# Design review: a nanobody against a fungal YjgF-like protein

The nanobody covered a mostly helical surface on a YjgF-like protein from leotiomyceta. On one side lay a short, glycine-rich helical stretch and the loop leaving it. On the other lay a helix that mixed hydrophobic side chains with lysines and a glutamate. Every structure and binding effect described here was computed, and none was measured.

Target sequence: MASIQYTQLSGPVGDMYDGGGISHAAIIPASAKRVITSGEGGLDQETGKLVTSSVEDQVRAAFKLVDRILKDAGVTRGVEGVYKWTALVLDMKNEAVLMKVFNELCPNTKPTFMTFAVAGLALEGMEVELQAEALIY

Starting nanobody: DVQLVESGGGLVQAGGSLRLSCAASGFTEIVYAMYWGRQAPGKGREWVSGINAFTGKPAYASSVKGRFTISRDNAKNTLYLQMNNLKPEDTALYYCARALTRLPAFSYWGQGTQVTVSS

The first patch spanned target residues D15 to I22, and the second ran from M92 to N103. Numbering is sequential along each chain and follows no antibody scheme. All swaps were in the binder, and each variant was built from and compared with the parent sequence, meaning the best design at that point.

## CDR1 and CDR3 along the M92–N103 helix

The first variant was I30→V + R102→M. In CDR1, I30 had rested on target A96. In CDR3, R102 had met target E95 through packing, a salt bridge and a backbone hydrogen bond, and had also hydrogen-bonded to the backbone of target F113. By prediction, the pair probably made no difference to binding, and the parent sequence stayed.

V30 touched target A96, V97 and K100. M102 kept the backbone bond to E95 and lay against target M16, Y17 and I22, while binder T101 lost touch with E95. New hydrophobic packing may have offset the lost polar contacts.

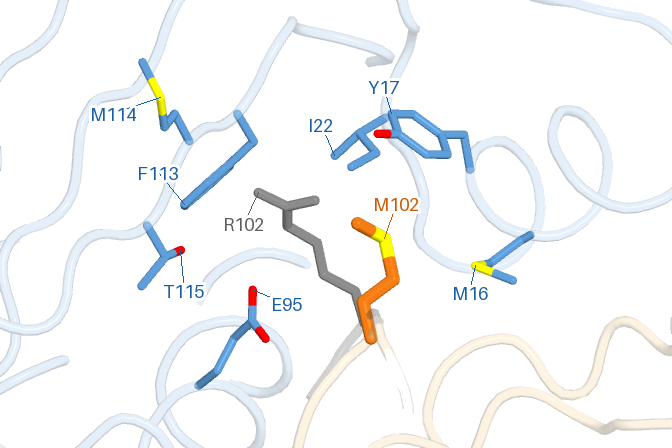
R102→M, with the old side chain gray, the new one orange and target residues blue, including M16, Y17, I22 and E95. The close-ups each come from a single predicted structure, whose polar contacts are dashed; the text counts only contacts that most of the models share.

E29→D + F106→T altered a CDR1 glutamate that had formed a salt bridge with target K93 and a CDR3 ring that had leaned on target M92. Introducing the pair sharply lowered predicted affinity. The variant could not be placed reliably on the target, so its contacts were unknown. Either shorter side chain might have fallen short of its partner.

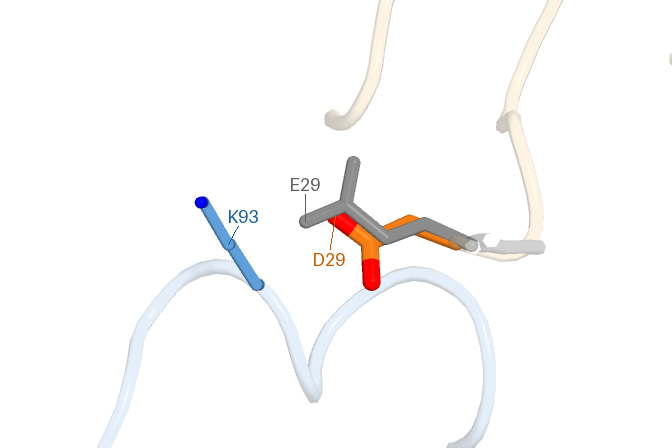
E29→D beside target K93.

R102→F + F106→W put large aromatics at the CDR3 positions that had engaged target E95 and F113, and target M92, respectively. In modelled binding, the advantage went to the parent sequence by a wide margin. No dependable bound structure emerged to show whether either ring was at fault.

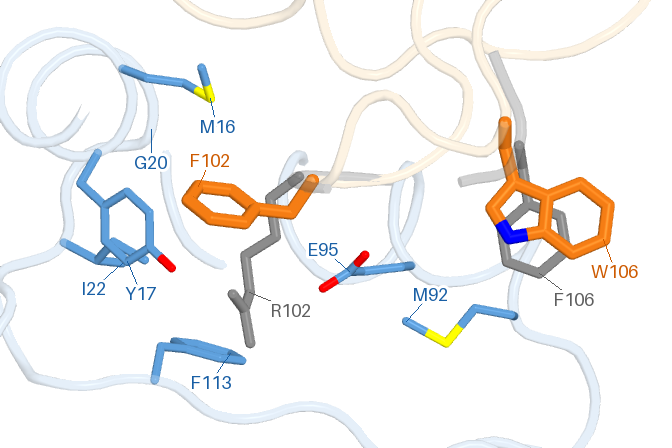
R102→F + F106→W with target M16, Y17, I22, M92 and E95.

I30→P + R102→M replaced the isoleucine on target A96 and the arginine paired with target E95. With these swaps, the binder was predicted to hold the target far less tightly, and its position was uncertain. Since M102 had been tolerated alongside V30, proline was the likely cause. Its ring restricts the backbone and removes an amide hydrogen, which may have distorted CDR1.

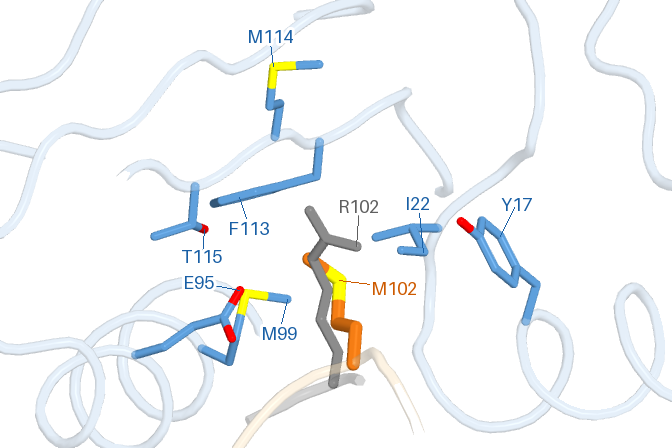
R102→M among target Y17, I22, E95, M99 and F113.

## CDR2 and the contacts spanning both helices

F54→L + T55→A + R102→K reached into CDR2. F54 had covered target A96, M99, K100 and N103, T55 had hydrogen-bonded to the backbone of target G19, and R102 had bridged target E95 and F113. The computed effect on binding was a large reduction, with no trustworthy placement. Losing a broad ring and a hydroxyl could have loosened the hold on both helices, although the lysine's share could not be separated.

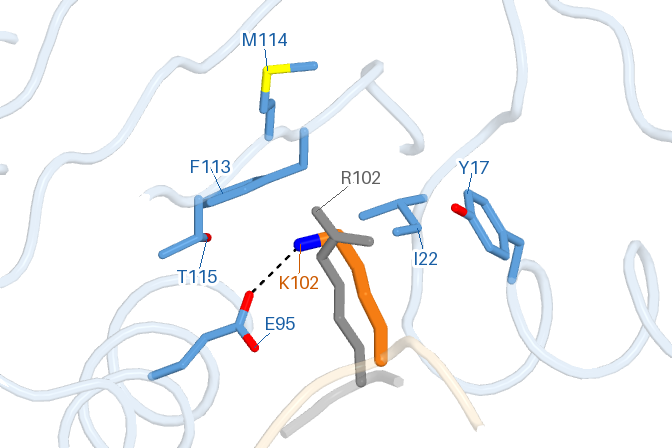
R102→K near target Y17, I22, E95 and F113.

Y32→E + K57→R + F106→Y changed every CDR. Y32 had sat on target A96 and M99, K57 had touched target D18 and G19 with a salt bridge to D18, and F106 had met target M92. The swaps made for a worse binder in the prediction. New contacts could not be assigned, but a carboxylate at position 32 would plausibly have suited neither the hydrophobic patch nor nearby target E95.

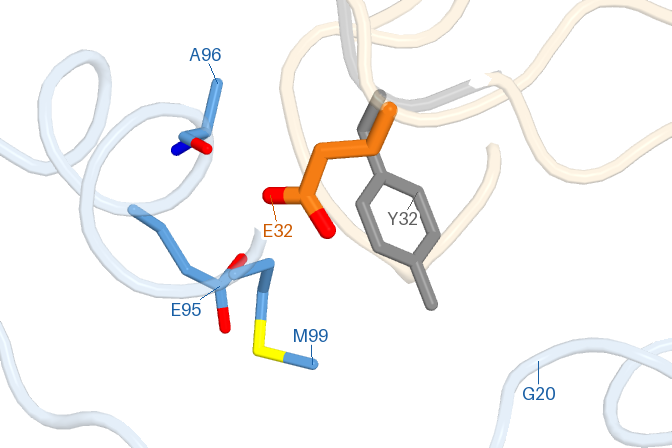
Y32→E with target G20, E95, A96 and M99.

N52→F + A105→G replaced a CDR2 asparagine that had touched target G19 and a CDR3 alanine with no lasting target contact. According to the model, the pair probably improved binding, and this variant became the parent sequence.

F52 kept the G19 contact and added target M16, while G105 made no persistent contact. Glycine leaves a helix's backbone exposed, so a flat ring could plausibly have covered it while reaching the methionine. A contribution from G105 through loop shape remained possible.

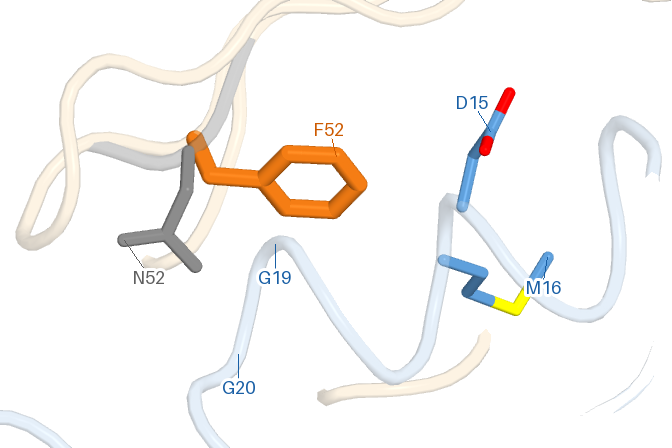
N52→F beside target D15, M16, G19 and G20.

I30→Y + Y32→W + L100→V centred on target A96. I30 and Y32 had both touched it, with Y32 also reaching target M99. L100 in CDR3 had formed a backbone-to-backbone hydrogen bond with A96 and leaned on target K93. Introducing these swaps greatly lowered the expected affinity and left no credible bound arrangement. The enlarged CDR1 side chains may have crowded the helix, or the branched valine may have disturbed CDR3.

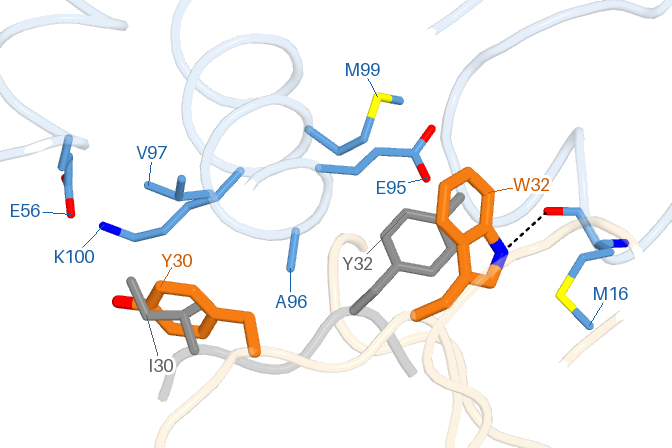
Y32→W + I30→Y with target E95, A96, V97, M99 and K100.

F54→W + F106→Q changed the ring covering target A96, M99, K100 and N103, along with the ring that by then touched target M92 and K93. The predicted comparison strongly favored the parent sequence. The variant's placement was unresolved, so excess bulk at 54 and lost hydrophobic packing at 106 were only possible explanations.

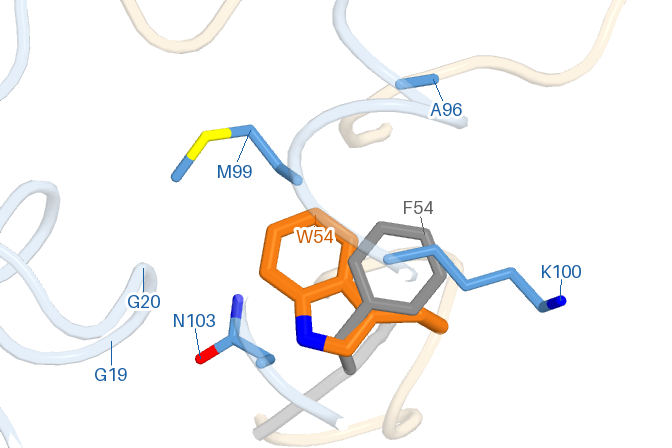
F54→W among target G19, G20, A96, M99, K100 and N103.

## CDR3 and its neighbours around target E95 and A96

L100→E + R102→K + F106→H reworked CDR3. L100 had contacted target K93 and A96, R102 had contacted target I22 and E95, and F106 had contacted target M92 and K93. In the model, the binder appeared to bind much less tightly and had no well-defined position. Exchanging leucine and phenylalanine for polar residues may have cost more than any attraction between E100 and target K93 could repay.

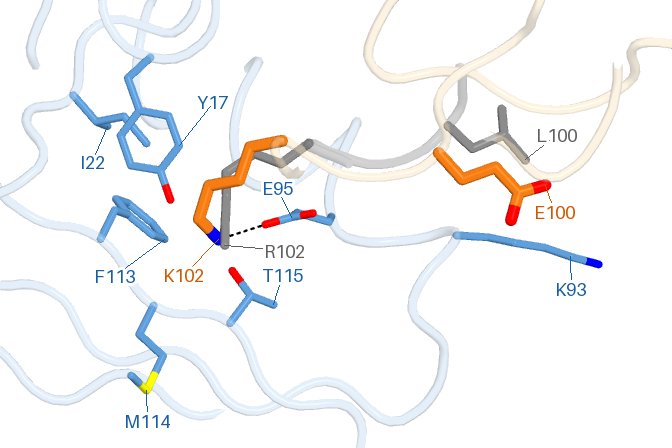
R102→K + L100→E with target I22, K93, E95 and F113.

I30→V + A99→S + P104→G trimmed the CDR1 residue on target A96 and changed two CDR3 residues that had no stable target contact. Judged against the parent sequence, the predicted effect was an improvement, and all three swaps were carried forward.

V30 reached target V97 and K100 as well as A96, and binder R102 gained packing against target M99. S99 and G104 formed no steady contacts of their own. Valine may have fitted the helix more neatly, or the altered CDR3 may have settled better, but the variant did not distinguish these.

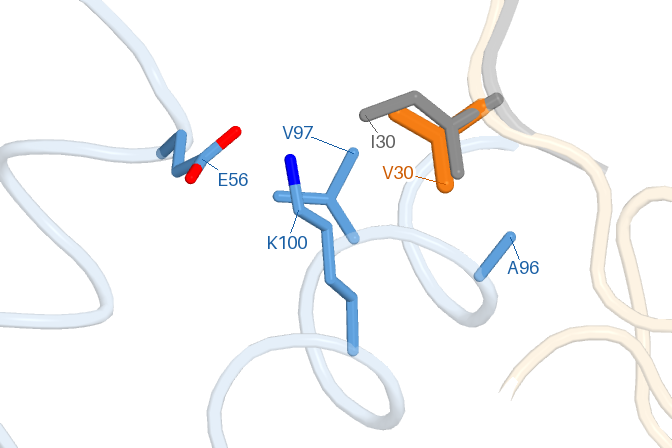
I30→V near target A96, V97 and K100.

R102→F + F106→S replaced the arginine engaging target E95, M99 and F113 and the ring on target M92 and K93. The pair made for a weaker predicted binder. F102 lay against target M16 and Y17 and kept the backbone bond to E95, but lost the salt bridge, the F113 bond and the packing on E95 and M99. S106 touched only K93. Binder Y32 gained contact with target E95, which apparently did not make up for the losses along that helix.

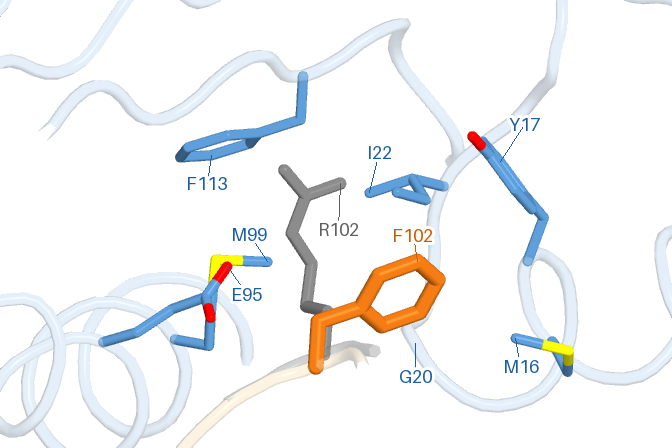
R102→F among target M16, Y17, E95, M99 and F113.

## The target methionines and the loop at I22

F52→Y + T101→L added a hydroxyl to the ring on target M16 and G19 and enlarged a CDR3 residue on target M92. By computation, the pair probably impaired binding severely. Y52 kept the same partners and L101 added target E95, but binder Y32 lost target A96 and binder R102 lost target M99. One of the larger side chains may have displaced its neighbours, though the contacts did not fully explain so large a drop.

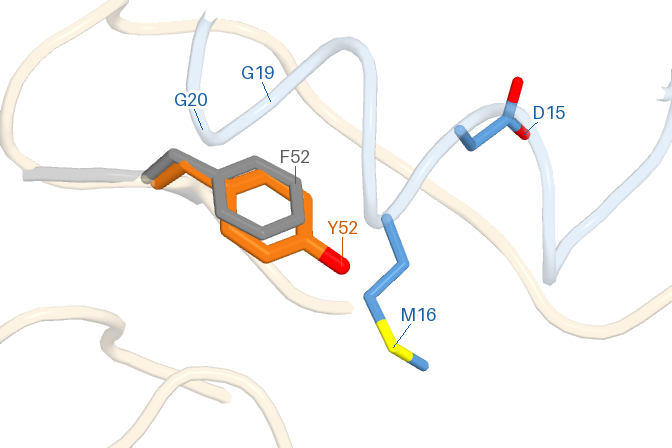
F52→Y beside target D15, M16, G19 and G20.

F54→L + T101→V + F106→A altered the ring on target A96, M99, K100 and N103, the threonine on target M92, and the ring on target M92 and K93. Introducing them lowered predicted affinity steeply, and no reliable complex was obtained. Removing both rings probably stripped away much of the packing along this helix.

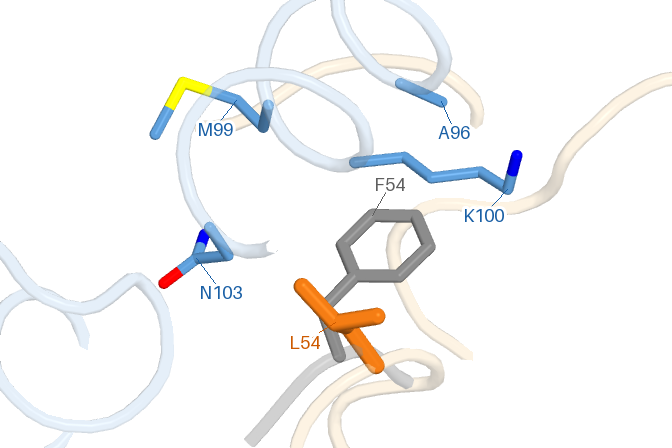
F54→L with target A96, M99, K100 and N103.

V30→I + F52→N + F106→L restored two starting residues and put leucine at 106. V30 had touched target A96, V97 and K100, F52 had touched target M16 and G19, and F106 had touched target M92 and K93. With these swaps, the modelled binder appeared to bind less tightly.

I30 and L106 kept those partners, whereas N52 lost M16, and binder framework residue W47 picked up target P12. The result was consistent with a benefit from covering M16, although no swap was isolated.

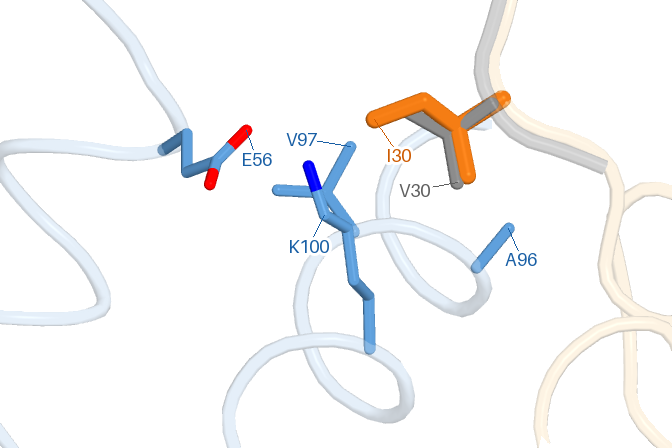
V30→I near target A96, V97 and K100.

P58→T + R102→I replaced a CDR2 proline with no sustained target contact and the arginine engaging target E95, M99 and F113. In predicted binding, the advantage went to the variant, and both swaps were kept.

I102 gave up the salt bridge and the F113 bond, but retained the backbone bond to E95 and nestled against target I22, E95 and M99. T58 made no steady contact. Binder Y32 gained hydrogen bonds to the backbone of target M16 and G20, and binder T55 gained packing against G20. A compact hydrophobic residue at 102 may have let the surfaces close together, or removing the proline may have relaxed CDR2.

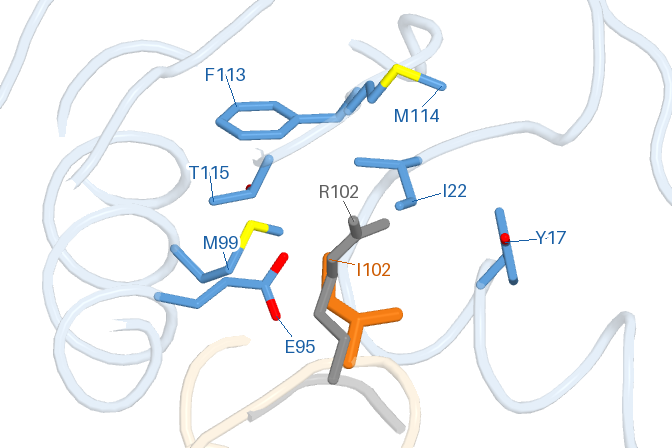
R102→I among target Y17, I22, E95, M99 and F113.

## The interface as a whole

The best design carried I30→V + N52→F + P58→T + A99→S + R102→I + P104→G + A105→G. It was predicted to bind far better than the starting nanobody, and its interface was modelled with moderate confidence.

Final nanobody: DVQLVESGGGLVQAGGSLRLSCAASGFTEVVYAMYWGRQAPGKGREWVSGIFAFTGKTAYASSVKGRFTISRDNAKNTLYLQMNNLKPEDTALYYCARSLTILGGFSYWGQGTQVTVSS

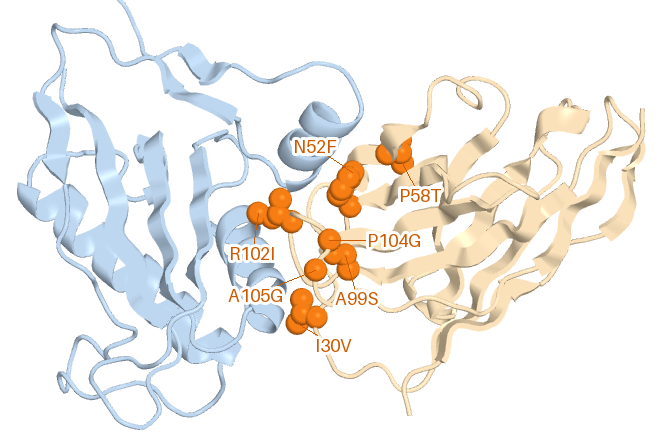
The whole final complex, with the target pale blue, the binder pale orange and side chains that differ from the start as orange spheres.

The predictions favored closely fitted hydrophobic packing across both target helices, much of it from aromatic rings. Binder F52 covered target M16 and G19, F54 covered target A96, M99, K100 and N103, and F106 covered target M92 and K93. Binder Y32 linked the patches, packing against A96 and M99 while hydrogen-bonding to the backbone of the glycine-rich stretch.

Between the rings, the favored side chains were aliphatic or small: valine at 30, leucine at 100, threonine at 101 and isoleucine at 102. Position 102 did not need a positive charge, and its backbone bond to target E95 persisted in every reliably modelled complex. The best design also retained salt bridges from binder E29 to target K93 and from binder K57 to target D18, plus the hydrogen bond from binder T55 to target G19. Small residues at the non-contacting positions 58, 99, 104 and 105 accompanied the gains.

The predictions most clearly disfavored proline at 30. They also went against variants that put larger aromatics in CDR1, added acids at 32 or 100, placed lysine or phenylalanine at 102, or replaced F52, F54 or F106. Because those swaps came in combinations, they are cautions about each position and do not establish the cost of any one alone.